User: The target is small ribosomal subunit protein bS6, from the Terrabacteria group: MNKYEVMFIVRPDMEEAEIKKTADDMKKVLADNGAKFLEEKSLGQKELAYEINKFKTGYYYLFVVEAESKATKEFDRVARINESLLRHLVVKVED

The starting design is this nanobody: EVQLVESGGRLVRTGGSLRLSCAASGFVSVIRMSGWFRQAPGKEREVVAAIVPRIAITWHADSVKGRFTISRDNAKNTVYLQMNSLKPEDTAVYYCAASRGLVLPEKPWNYWGQGTQVTVSS

Backbone model:
């Protein structure tokens, strides 16, 4: 198992419940593939450093997980096709 | 190996503006987050601003919010700190820093520059 930092941005033009559900669905992708969650943070709505798809803000989430690469590969695959996500980033933590 | 070199620090008057630059070289592909810190005489080093360019996130300390802006030029591997409406309390040595991870802002930063002096006179 490796440690990963996972961050993603949910589009802001949905109700809060739908934004939370989108984040929960992304969490489920990792959990269903064996990820162990060390930290989960909802960082709230933030201004983007640059405009994405004409949006100027987004809702940021940070997960810190222990997982096999299978889980992060599936997360990446799902995130690329999820129209509610503006951006995502998966970083392997190297000691 | 990553090397960070700051430039642009100088004496400016209260209310003035200044832009600091931080050029990164070496294995820059390992950098996930960049930031600016400052240390005034007799005080501990404090984080001023941070950026994760790949996901368009920035953070600014409350003491500088609205006055300072961190940005990055991807083509030049250069991070900037635009400082407007400068005050005497902004006088400090400013340091560029970089991290291989995303855990903000209290965790260890992996790489540091040598610092550039900013002095704000009345």
């Amino acid at each position: 198992m490796n440690k990963y930092e996972v961050m993603f941005i949910v589009r802001p033009d949905m109700e809060e419940a739908e934004i939370k559900k989108t984040a929960d669905d992304m969490k489920k992708v990792l959990a269903d593939n064996g990820a162990k969650f060390l930290e989960e943070k909802s960082l709230g709505q933030k201004e983007l450093a640059y405009e994405i798809n004409k949006f100027k803000t987004g809702y940021y989430y940070l997960f810190v997980v222990e997982a096999e690469s299978k889980a992060t590969k599936e997360f990446d695959r799902v995130a690329r096709i999820n129209e509610s996500l503006l951006r995502h980033l998966v970083v392997k933590v190297e000691d | 190996e990553v090397q960070l070199v700051e430039s642009g620090g100088r004496l400016v008057r209260t209310g003035g503006s200044l832009r600091l630059s931080c050029a990164a070289s070496g294995f820059v592909s390992v950098i996930r987050m960049s930031g600016w810190f400052r240390q005034a005489p007799g005080k501990e080093r404090e984080v001023v601003a941070a950026i994760v360019p790949r996901i368009a996130i920035t953070w600014h300390a409350d003491s500088v919010k609205g006055r300072f802006t961190i940005s990055r030029d991807n083509a030049k591997n250069t991070v900037y700190l635009q400082m407007n409406s400068l005050k005497p309390e902004d006088t400090a040595v400013y340091y560029c820093a970089a991290s291989r991870g995303l855990v903000l802002p209290e965790k260890p930063w992996n790489y540091w520059g040598q610092g550039t002096q900013v002095t704000v006179s009345s």

How does it sit on the target?

Expert: It lies across the target's strands and an adjoining loop. Numbering runs sequentially along each chain, with no antibody scheme. The binder's CDR2, from P53 to I57, meets target residues including M7, A49, Y50, Y60 and L89. In CDR3, L102 and V103 hydrogen-bond through their backbones to target E5, while R32 in CDR1 rests on target V91. The structures and all effects on binding are computed predictions, presumably reasonable but not measured.

User: What does P53M do?

Expert: The backbone of binder P53 hydrogen-bonds to target Y50. With methionine there, the mutant scores far below the start, which remains the working design. No reliable pose emerges, but proline's rigid ring may help hold CDR2 in shape.

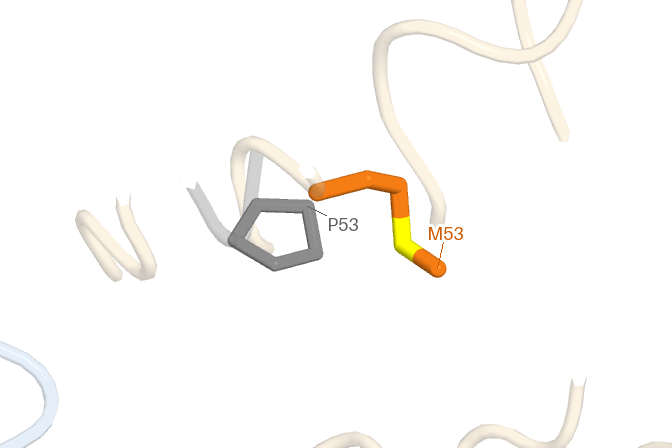
P53M, with the old side chain gray and the new one orange; target residues, blue in close-ups, are too distant to appear here. Each close-up shows one of several predicted models, with close polar atoms joined by dashes; only those that persist from model to model count as bonds in the text.

User: What about I55K?

Expert: Binder I55 lies against target M7, I9, Y60 and H88, with a backbone hydrogen bond to Y60. Computed binding goes down sharply, so isoleucine stays. The mutant cannot be placed with confidence; burying a charge among largely nonpolar side chains is probably costly.

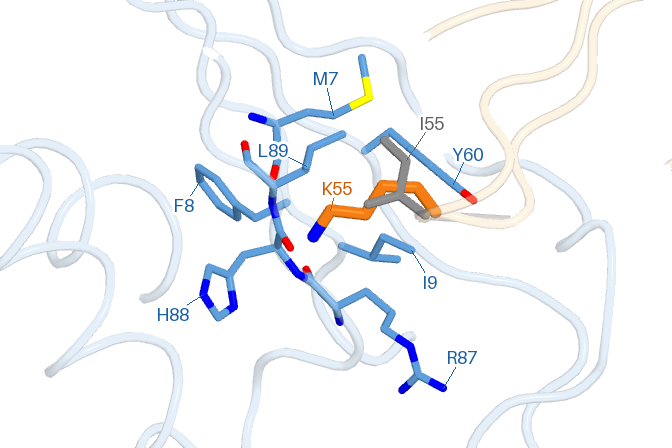
I55K laid onto the earlier pose, near target M7, I9, Y60 and H88.

User: And A56R?

Expert: Binder A56 pairs backbone to backbone with target A49, touches Y50 and hydrogen-bonds to Y60. Arginine is predicted to be strongly deleterious and is not kept. The pose becomes uncertain, perhaps because so long a side chain cannot fit where the backbones meet.

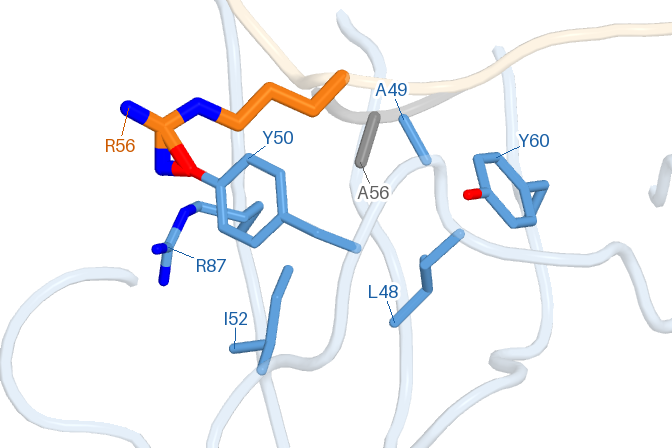
A56R beside target A49, Y50, I52 and Y60.

User: How does I57A fare?

Expert: Binder I57 rests against target K46 and Y60. The mutant comes out far ahead in the prediction and becomes the working design. A57 still touches Y60, binder T58 gains hydrogen bonds to target E47 and Y60, and binder W59 now meets K46. The backbone bonds from binder P53 to Y50 and from I55 and A56 to Y60 disappear. The smaller side chain seems to let CDR2 settle differently against the target.

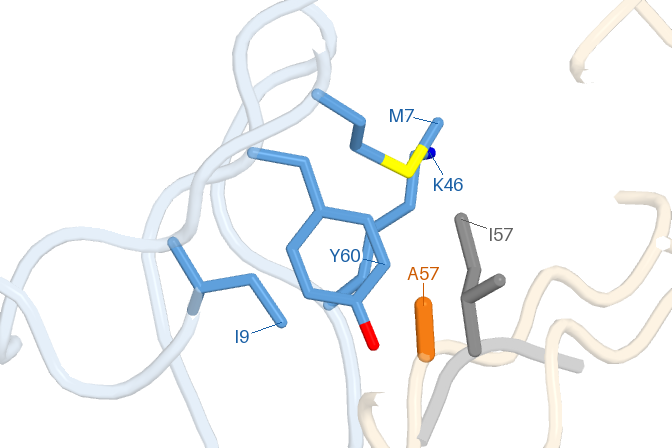
I57A with target M7, I9, K46 and Y60.

User: What happens with V103R?

Expert: In the working design, V103 of CDR3 only grazes target E5. The mutant is predicted to bind more tightly, so V103R is carried forward. R103 forms a salt bridge with target E39 and lies along E5, L62 and V64. Those gains apparently outweigh its closeness to the positive target K3, along with the loss of binder K107's bridge to E39 and binder L104's contacts with K41 and L62.

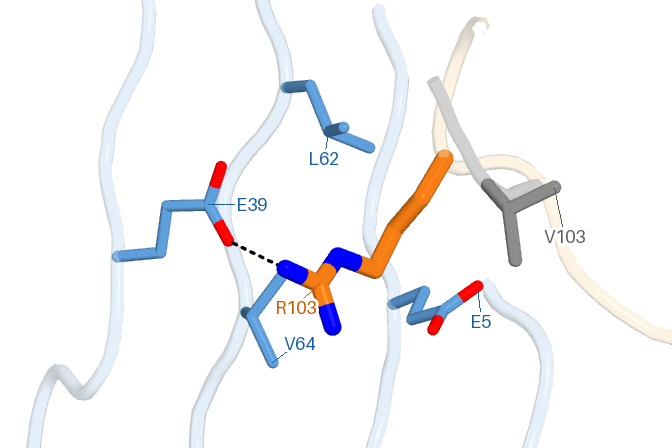
V103R with target E5, E39, L62 and V64.

User: And its neighbor, with L102D?

Expert: Binder L102 sits among target E5, M7, L89 and V91, its backbone bonded to E5. Aspartate scores far below the working design and is dropped. There is no trustworthy pose, but a negative charge would likely suit neither the hydrophobic patch nor the acidic E5.

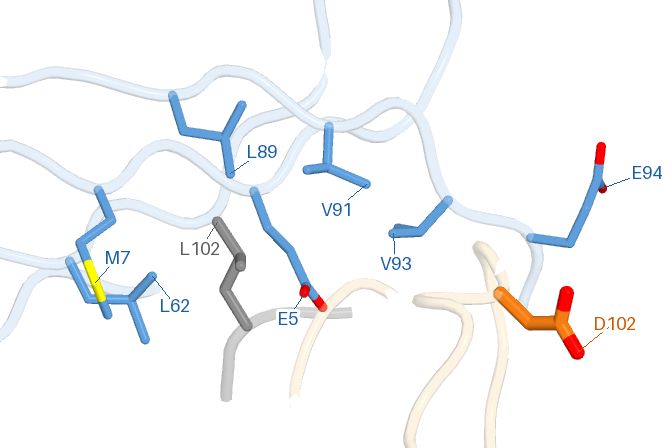
L102D laid onto the earlier pose, near target E5, M7, L89 and V91.

User: What does A56M do?

Expert: Binder A56 now touches target A49 and Y50 and retains its backbone bond to A49. The mutant is predicted to bind more weakly, so alanine remains. Methionine keeps that bond and the Y50 contact and reaches target I52, but no longer nestles against A49. Taken with arginine, this suggests that the position favors a small residue.

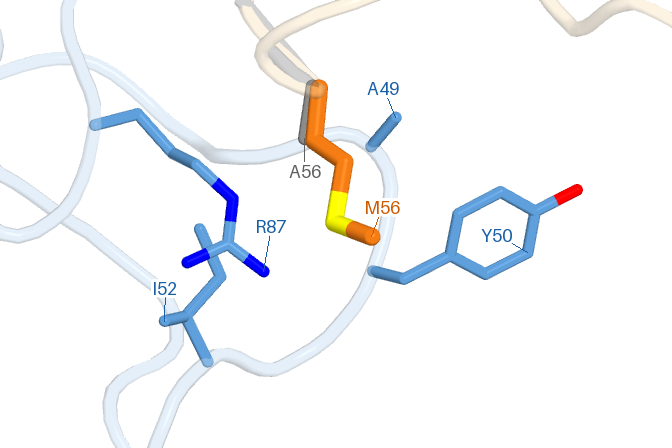
A56M with target A49, Y50, I52 and R87.

User: How about I55L?

Expert: Binder I55 now contacts target M7, R87, H88 and L89. Leucine comes out behind in the prediction and is not adopted. It touches the same residues, so the contacts do not explain the difference; isoleucine's branching may simply fit better.

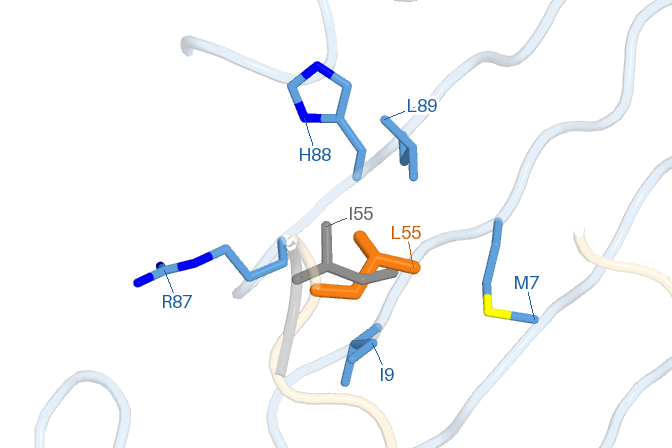
I55L among target M7, I9, R87, H88 and L89.

User: What about R54E?

Expert: R54 in CDR2 leans on target L89. Computed binding goes up with glutamate, and R54E joins the working design. E54 also leans on L89, so no new contact accounts for this. The charge reversal might suit a region that includes target R87, though no salt bridge appears.

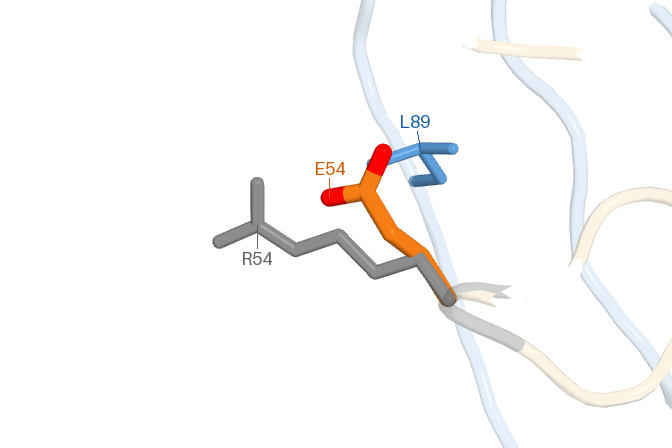
R54E beside target L89.

User: And I55V?

Expert: Binder I55 fits against target M7, R87, H88 and L89. Valine scores below the working design, which keeps isoleucine. The shorter side chain trades M7 for target I9. Elsewhere, binder I51 meets A49, P53 regains its bond to Y50 and L102 reaches L62. These gains apparently cannot replace isoleucine's combination of length and shape.

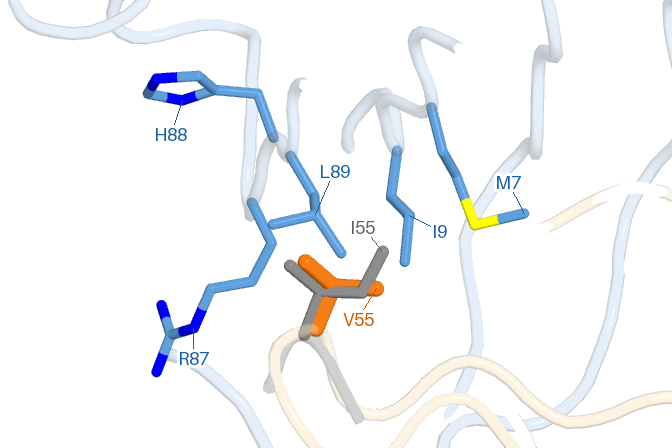
I55V among target M7, I9, R87, H88 and L89.

User: How does L102N compare?

Expert: Binder L102 touches target E5, M7, L89 and V91. Asparagine is predicted to be deleterious, so leucine stays. N102 retains the backbone bond to E5 and contact with L89 and V91, but loses the packing against E5 and M7. CDR2 gains contacts with target A49 and Y50, and binder R103 is no longer close to K3. Even so, a polar amide probably covers this patch less well.

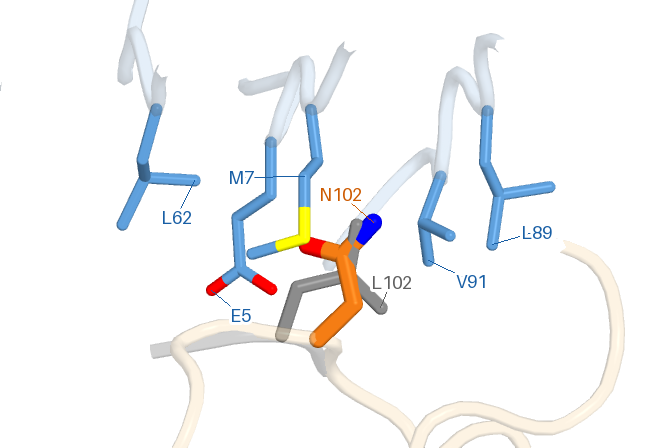
L102N with target E5, M7, L62, L89 and V91.

User: What does T58I do?

Expert: T58 in CDR2 hydrogen-bonds to the backbone of target E47, touches A49 and bonds through its own backbone to Y60. The mutation is predicted to be neutral, and threonine is retained. Isoleucine loses the E47 bond but lies against E47, L48 and A49 and keeps the Y60 bond. Added packing plausibly offsets the missing hydroxyl.

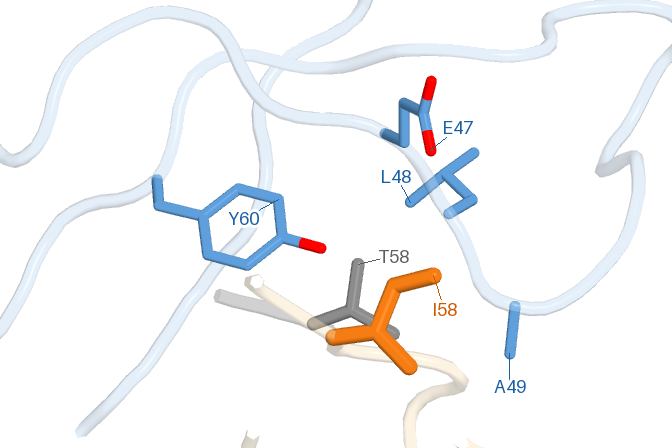
T58I with target E47, L48, A49 and Y60.

User: And R32F, in CDR1?

Expert: Binder R32 rests on target V91. Computed binding is essentially unchanged, so arginine stays. Phenylalanine rests there too, and binder R103 gains a backbone bond to target E5. The V91 contact does not seem to need a charge.

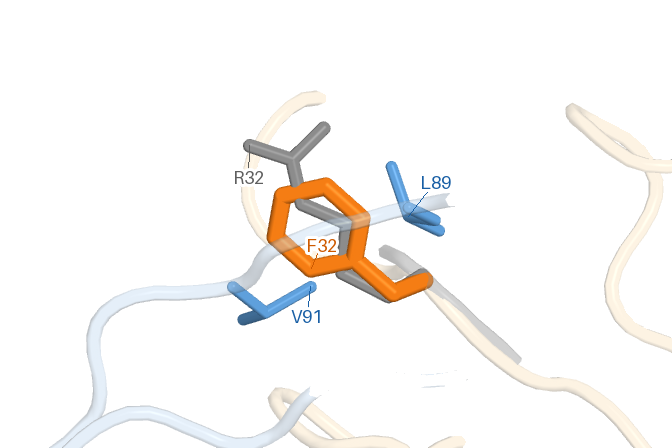
R32F near target L89 and V91.

User: What happens with L102R?

Expert: Binder L102 covers target M7, L89 and V91 next to E5. This mutant is predicted to bind far more weakly and is set aside. Its placement is unreliable. Despite the acidic E5 nearby, a long, charged side chain probably fits the nonpolar surface poorly.

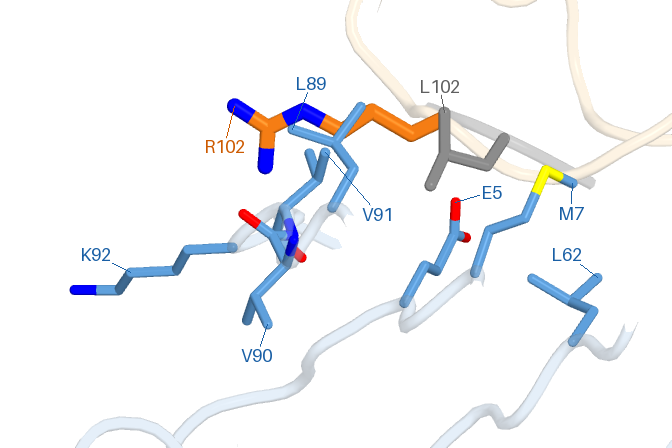
L102R laid onto the earlier pose, near target E5, M7, L89 and V91.

User: And L102F?

Expert: This replaces the same leucine, lying against target E5, M7, L89 and V91, with an aromatic residue. It comes out far behind in the prediction, and leucine remains. Phenylalanine keeps those contacts and adds target V6 and L62, while E5 gains a backbone bond from binder R103 and a salt bridge from K107. The contacts do not explain the drop; the ring may be too bulky to sit comfortably.

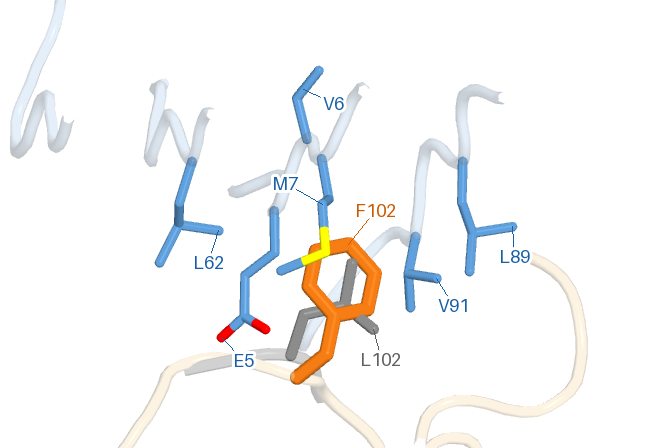
L102F among target E5, V6, M7, L62, L89 and V91.

User: How about P108Y?

Expert: P108 in CDR3 has no consistent contact with the target. The mutant scores above the working design and takes its place. Y108 only brushes target E39, but binder L102 gains contact with L62 and R103 forms a salt bridge with E5, while binder E106 loses its bridge to K41. The effect is probably indirect, with the removal of proline letting CDR3 adjust.

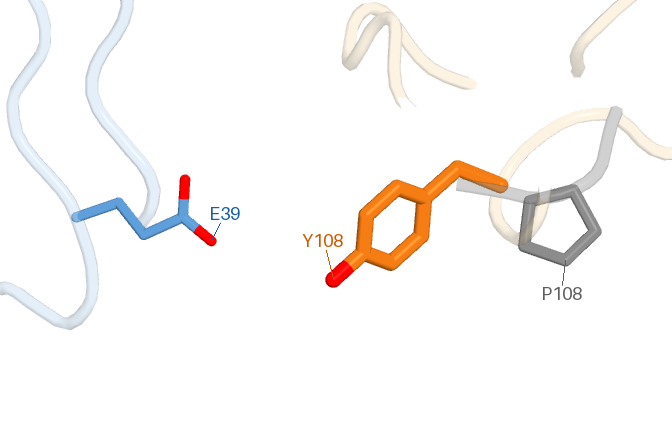
P108Y near target E39.

User: What does Y108L do?

Expert: Binder Y108 makes only glancing contact with target E39. Leucine scores about level with it, so tyrosine is kept. L108 has no lasting target contact, which suggests that the aromatic ring contributes little.

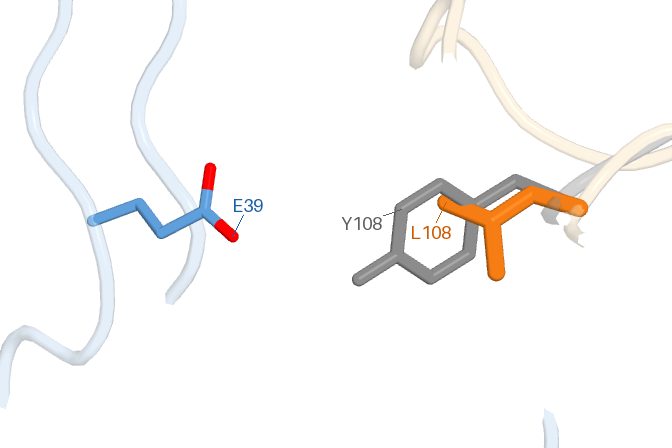
Y108L near target E39.

User: And Y108H?

Expert: Histidine replaces the same tyrosine at the edge of target E39. Computed binding hardly moves, and the working design is unchanged. H108 makes no stable contact either. With tyrosine, leucine and histidine faring alike, the absence of proline is likely what counts.

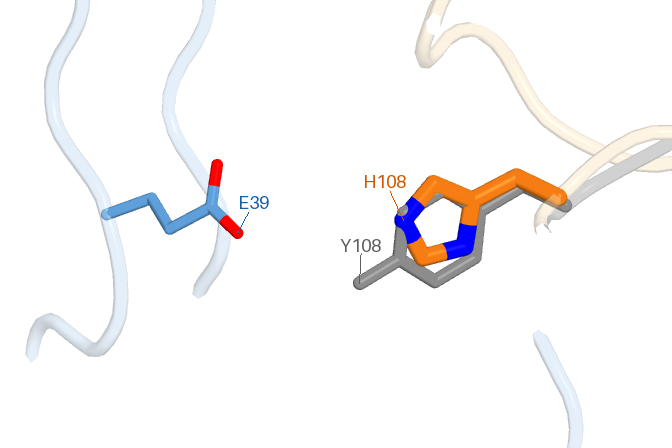
Y108H near target E39.

User: What about T58V?

Expert: Binder T58 hydrogen-bonds to target E47 and Y60 and touches A49. Valine comes out about even in the prediction, so threonine stays. Like isoleucine, it gives up the E47 bond, lies against E47, L48 and A49, and preserves the backbone bond to Y60. The hydroxyl again seems replaceable by packing.

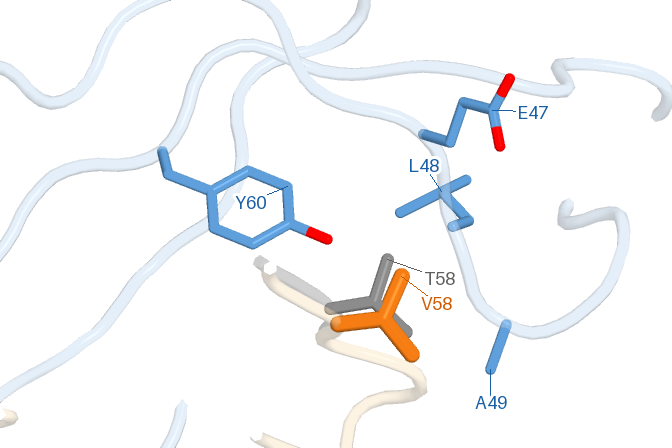
T58V with target E47, L48, A49 and Y60.

User: Which design ranks highest, and what does this target want from a binder?

Expert: The best carries R54E, I57A, V103R and P108Y. It scores far above the start, and its interface is predicted with confidence. Its sequence is: EVQLVESGGRLVRTGGSLRLSCAASGFVSVIRMSGWFRQAPGKEREVVAAIVPEIAATWHADSVKGRFTISRDNAKNTVYLQMNSLKPEDTAVYYCAASRGLRLPEKYWNYWGQGTQVTVSS

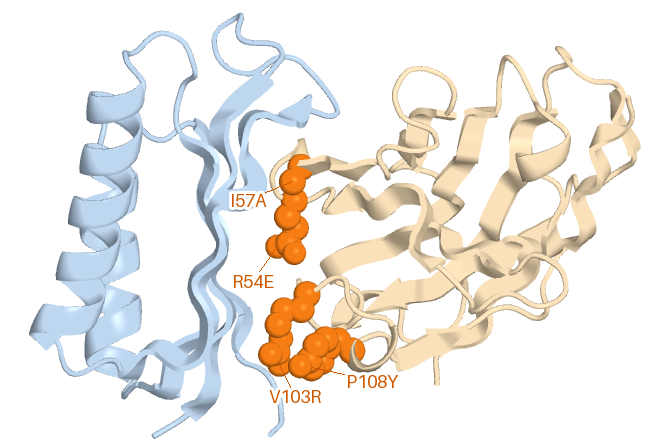
The whole final complex, with the target pale blue, the binder pale orange and the side chains that differ from the start as orange spheres.

The predictions favor an interface carried by two closely fitted hydrophobic residues: binder I55 against target M7, R87, H88 and L89, and binder L102 against target L62, L89 and V91. Charge at either is strongly disfavored, and being hydrophobic is not enough, since leucine or valine at 55 and phenylalanine at 102 all lower computed binding. So does the polar asparagine at 102.

Around I55, they favor proline at 53 and small residues at 56 and 57, where CDR2 runs close to target A49 and Y60, and glutamate over arginine at 54. In CDR3, they favor arginine at 103, reaching the acidic target residues E5 and E39, and tyrosine, leucine or histidine over proline at 108. There is also latitude at binder position 58, which accepts threonine, valine or isoleucine, and at 32, which accepts arginine or phenylalanine. What the predictions chiefly advise against is replacing P53, adding bulk at 56 or 57, and changing the shape or polarity of the side chains at 55 and 102.